# Binding a mixed surface on a CGNR zinc finger protein

The chemical problem at this site was its variety. Acidic, basic and neutral polar side chains lay among small nonpolar patches and a cysteine-containing loop, so a binder had to cover the nonpolar parts without leaving buried polar groups unpaired. The target was a bacterial CGNR zinc finger domain-containing protein, and the binder was a 90-residue miniprotein.

Target sequence: MRIESLYSHLSDHLFINFLNTIRHEYDQTTDILEKKDVDEWFSLMKDEQLLTDRQIEKLKEAPVSIHELQSFRDRWRTYLQHSSNELPIDELERSTKETPLSFELSSGSLVPVPHRGGTDGFLSLLSFLMLQAYENSTFSKVKNCDNPTCLALFVDKKGKRKWCSMKVCGNRVKAQKHYDKKKAES

Starting binder: MREVLREYGVEEEKVEKVVEVIKRYLKENGLPGPGSPVFSFFSSKDAYVKFLMKAIKDPSSLSKEERKFLKKNKNSVYILRYYIKKALGI

All structures and effects on binding described here came from computation, not experiment. Each design was made from the current lead and ranked against it, and substitutions always refer to the binder.

## Helices 2 and 5 of the binder

N29D+Y78V ranked worse than the starting design. In helix 2, N29 had hydrogen-bonded to target T78 and the backbone of target R75. Aspartate, which lacks the amide's donor group, held no lasting contact. In helix 5, valine still reached target H24 and L151 but lost the tyrosine's contact with target T149. Either loss could have mattered, and the starting design stayed the lead.

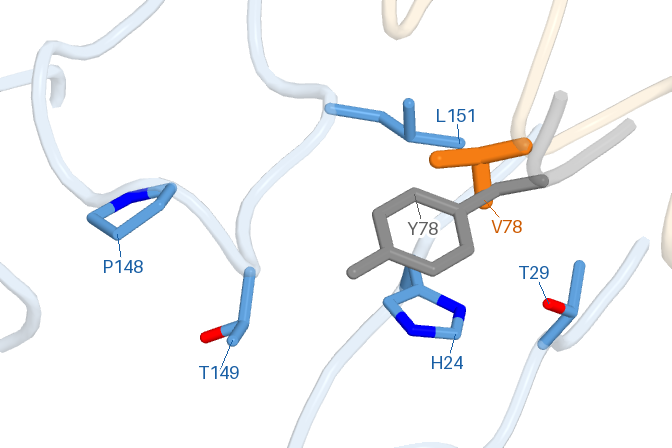
Y78V is shown with target H24, T29, P148, T149 and L151, with the old side chain gray, the new one orange and target residues blue. Each close-up shows one of several predicted models, with close polar atoms joined by dashes; the description keeps to bonds found in a majority of the models.

P59E+S76N ranked better and became the current lead. S76, in helix 5, had hydrogen-bonded to target Q81, whereas the longer asparagine bonded to target T78. Binder K74 also gained a hydrogen bond to target N144. The loop substitution put a glutamate near target D27, an unpromising pairing of like charges. That made N76 the likelier contributor, although neither was tested alone.

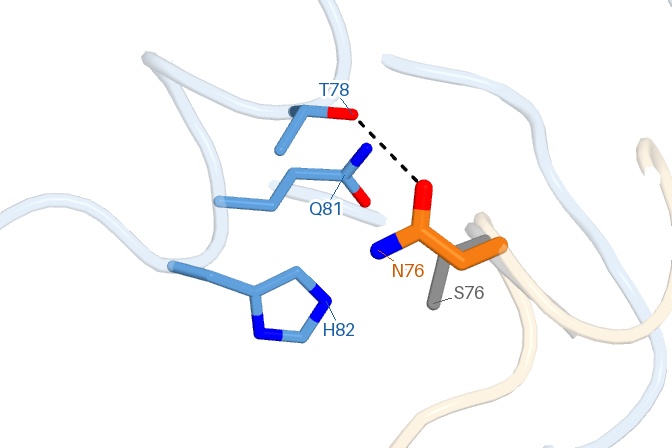
S76N is shown with target T78, Q81 and H82.

E28V+N75D+I79M+R81E ranked far worse, and no reliable bound arrangement was predicted. In the lead, E28 had hydrogen-bonded to target S71, N75 to target R77, and I79 had rested against target I22. R81E also turned a salt bridge with target D27 into a potential repulsion. The damage could not be assigned to any one change.

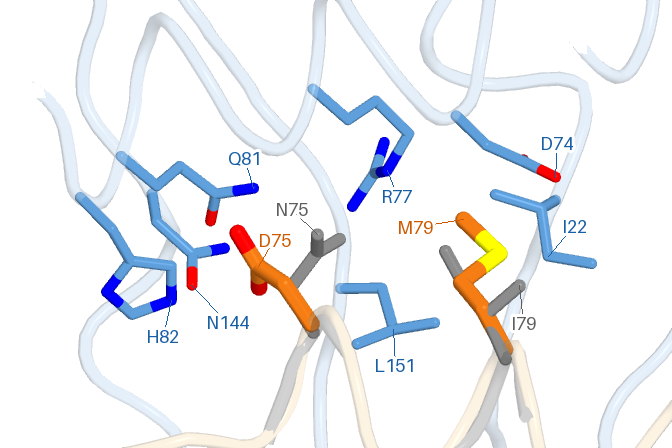
I79M and N75D are laid onto the earlier design's pose, with target I22, D74, R77, Q81, H82, N144 and L151.

## The target's cysteine loop and the neighboring surface

On its own, K74W ranked worse. This helix 5 lysine had hydrogen-bonded to target N144 and to the backbone of target C145, N147 and C150, while lying against the same loop. Tryptophan only leaned on N144. An ammonium group on a flexible chain can donate to several backbone carbonyls at once, which a rigid indole presumably could not imitate.

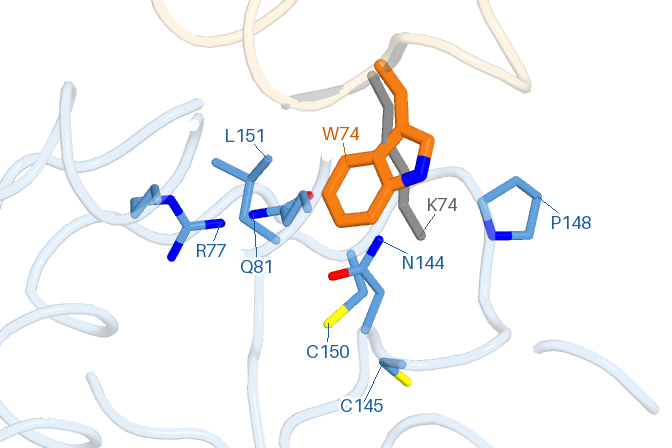
K74W is shown with target R77, Q81, N144, C145, P148, C150 and L151.

E28A+N29R+Y78N+Y82R ranked far worse, leaving the binder's placement uncertain. The substitutions removed the helix 2 side chains that had hydrogen-bonded to target S71 and T78. They also removed the helix 5 rings that had covered target H24, T149 and L151 (binder Y78) and target T29 and D31 (binder Y82). The combined loss was probably too great.

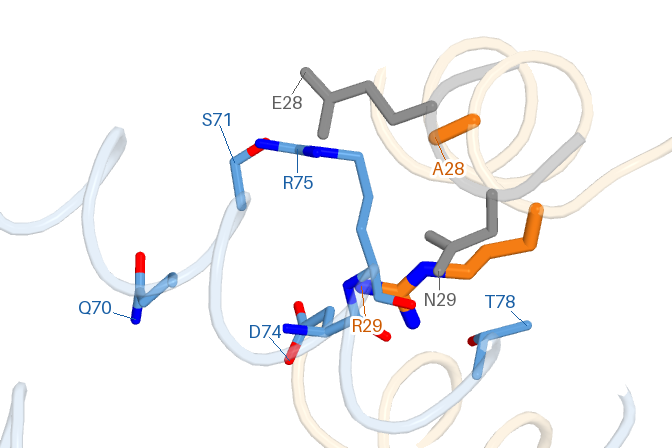
N29R and E28A are laid onto the earlier design's pose, with target Q70, S71, D74, R75 and T78.

With N75P+N76M+Y78L+I79L, the design ranked far worse and yielded no trustworthy model of the complex. The asparagines had hydrogen-bonded to target R77 and T78, and their nonpolar replacements had no equivalent groups. The leucines also altered the shapes presented to target H24, T149, L151 and I22, so several explanations remained open.

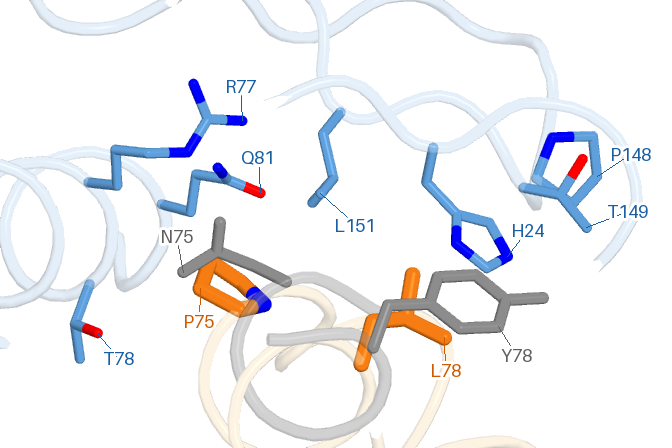
N75P and Y78L are shown with target H24, R77, T78, Q81, P148, T149 and L151.

The single substitution I79A ranked far worse. Isoleucine had sat against target I22, which alanine scarcely reached, and binder K74 lost contact with target N144 and P148. New contacts elsewhere, including a hydrogen bond from binder E28 to target H67, did not compensate. The result suggested that a well-fitted nonpolar side chain here helped to seat the whole helix.

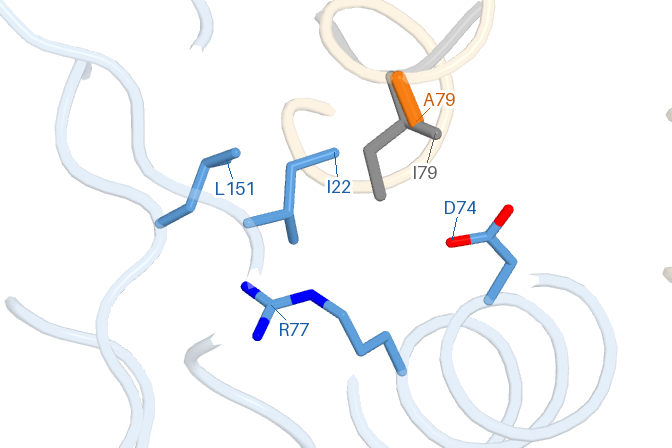
I79A is shown with target I22, D74, R77 and L151.

## The binder's periphery and its contact helices

K45E ranked better and was carried forward alongside P59E+S76N. Neither lysine nor glutamate at this helix 4 position had a persistent contact with the target. The charge reversal may have acted on the binder's own fold or overall electrostatics, but the contacts offered no explanation.

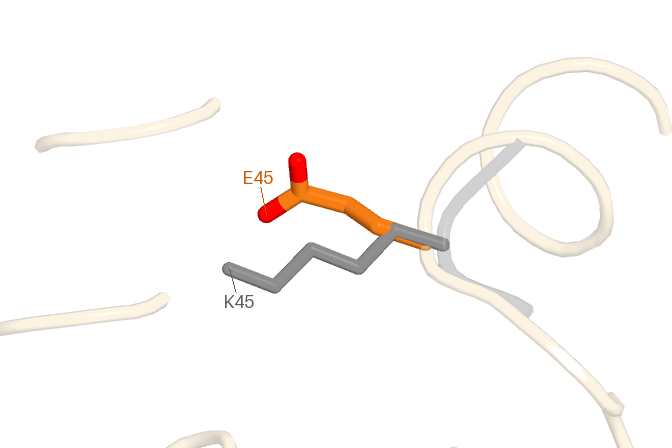
K45E is shown with no target residue close enough to be drawn.

R24H+K71H+I79H+Y82D ranked far worse, with no dependable binding geometry. R24 had hydrogen-bonded to target H67, and K71 had touched target P148. The design also offered a polar ring to nonpolar target I22 and replaced the tyrosine beside target D31 with another acid. Both looked like chemical mismatches, though their effects were not separated.

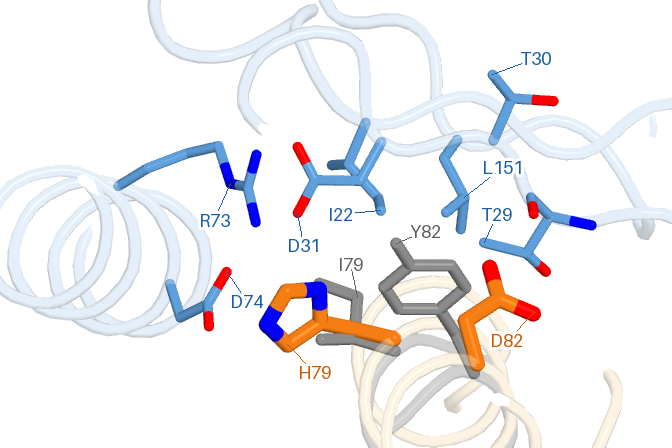
I79H and Y82D are laid onto the earlier design's pose, with target I22, T29, T30, D31, R73, D74 and L151.

P32D+P37F+S43P+L70F ranked better, and all four substitutions entered the current lead. Only position 37, in helix 3, made steady contact, touching target H82 both before and after. Phenylalanine may have given the histidine a broader surface than proline had. However, the loop changes at 32 and 43 or the helix 5 change at 70 could have helped indirectly. The gain came despite binder K74 losing contact with target L151.

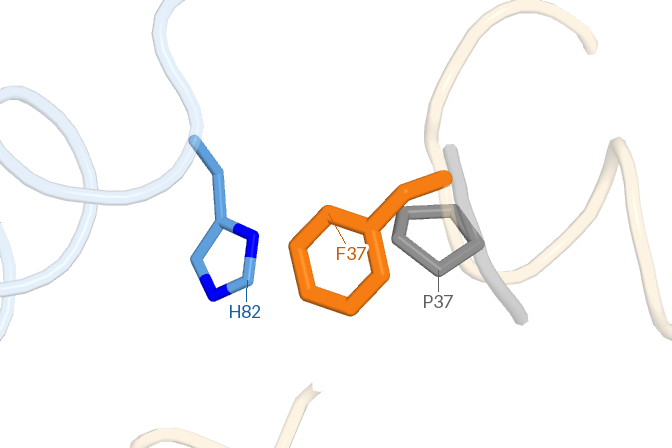
P37F is shown with target H82.

Y25N+E28T+I79T+R81K ranked worse. In helix 2, N25 lost the tyrosine's contact with target D74, and T28 gave up the hydrogen bond to target S71, only grazing target R75. Threonine at 79, branched like isoleucine, still met target I22. R81 had by then only brushed target H24, and lysine made no regular contact. A loosened helix 2 was one plausible cause, since binder R24 and N29 also lost packing against target H67 and D74.

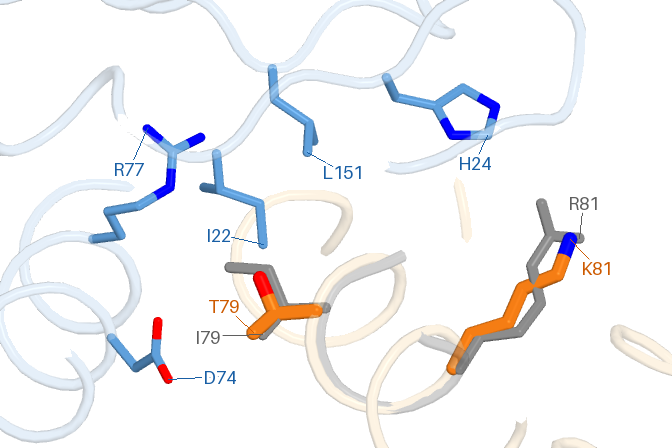
I79T and R81K are shown with target I22, H24, D74, R77 and L151.

## The target's acidic patch and adjoining helix

K71Y+K72R+Y83R+K86N, all in helix 5, ranked far worse. Y71 gained contact with target P148, while R72 lost a marginal one with target H82. Y83 had hydrogen-bonded to both R73 and D74 of the target. Arginine formed a salt bridge with D74 but brought its positive charge close to R73, so the neutral hydroxyl seemed better suited to that oppositely charged pair. N86 also forfeited the lysine's salt bridge with target E34, another possible cause.

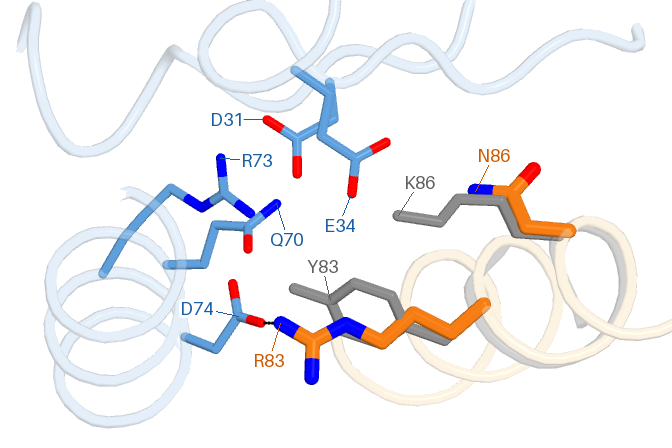
Y83R and K86N are shown with target D31, E34, Q70, R73 and D74.

The pair I79L+Y82E ranked far worse. Leucine kept contact with target I22 and added target D74. Glutamate kept target T29 but lost the tyrosine's packing on target D31 and its hydrogen bond to target E34. An acid near those carboxylates was a likely liability, although leucine's different branching could also have shifted the helix. Binder K74 and N75 lost hydrogen bonds to target N144 and Q81, respectively.

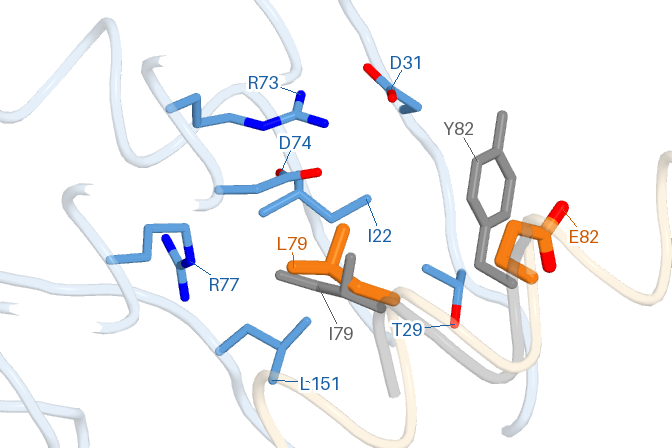
I79L and Y82E are shown with target I22, T29, D31, R73, D74, R77 and L151.

N75P by itself ranked far worse. Asparagine had hydrogen-bonded to target R77 and Q81, whereas proline merely lay against target Q81 and L151. Binder K74 again lost its bond to target N144. Proline has neither a polar side chain nor a backbone NH, so it may have both removed pairing and disturbed helix 5.

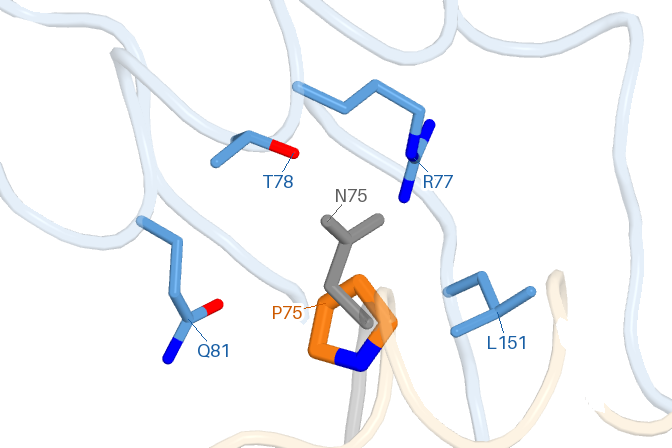
N75P is shown with target R77, T78, Q81 and L151.

N29R+Y78S ranked far worse. Arginine lay along target D74, R75 and T78 without the asparagine's hydrogen bonds, and serine retained only target L151 from the tyrosine's patch. Binder R24, Y25 and E28 lost contacts too, suggesting that helix 2 had shifted. Position 29 never changed without position 78, so the blame could not be divided.

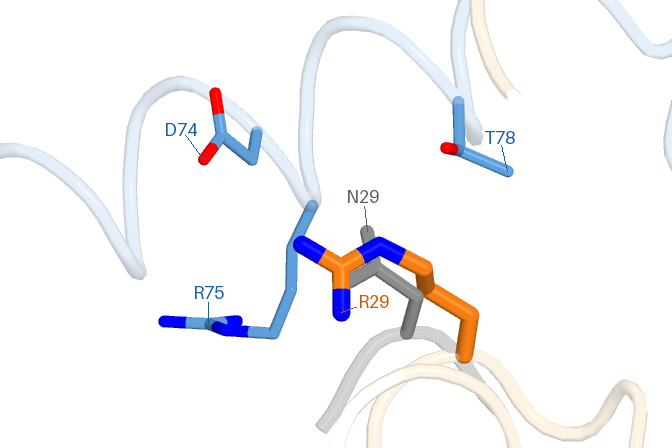
N29R is shown with target D74, R75 and T78.

## What the target asked of a binder

The best design combined P32D+P37F+S43P+K45E+P59E+L70F+S76N. It ranked far better than the start, and its interface was predicted with confidence.

Final binder: MREVLREYGVEEEKVEKVVEVIKRYLKENGLDGPGSFVFSFFPSEDAYVKFLMKAIKDESSLSKEERKFFKKNKNNVYILRYYIKKALGI

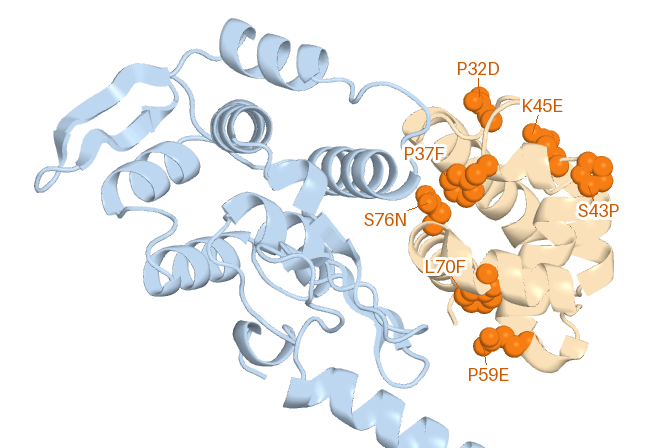
The whole final complex is shown with the target pale blue, the binder pale orange and side chains that differ from the start as orange spheres.

The predictions favored an interface carried by helix 5. Single substitutions gave the clearest evidence, supporting lysine at 74 for the backbone of the target's cysteine loop, asparagine at 75 for target R77 and Q81, and isoleucine at 79 for target I22.

Combined substitutions gave weaker support to tyrosines at 78, 82 and 83. These covered the target's H24/T149/L151 patch, its T29/D31/E34 patch and its R73/D74 pair, respectively, while K86 supplied a positive charge for target E34. On helix 2, the favored designs kept R24, Y25 and the hydrogen-bonding E28 and N29 against the target helix running from H67 to T78. Asparagine at 76 and phenylalanine at 37, both near target H82, arrived with improvements but were never isolated.

The predictions argued against tryptophan at 74, proline at 75 and alanine at 79. Less directly, they also disfavored smaller side chains at 78, acids at 82, arginine at 83 and charged replacements for N29.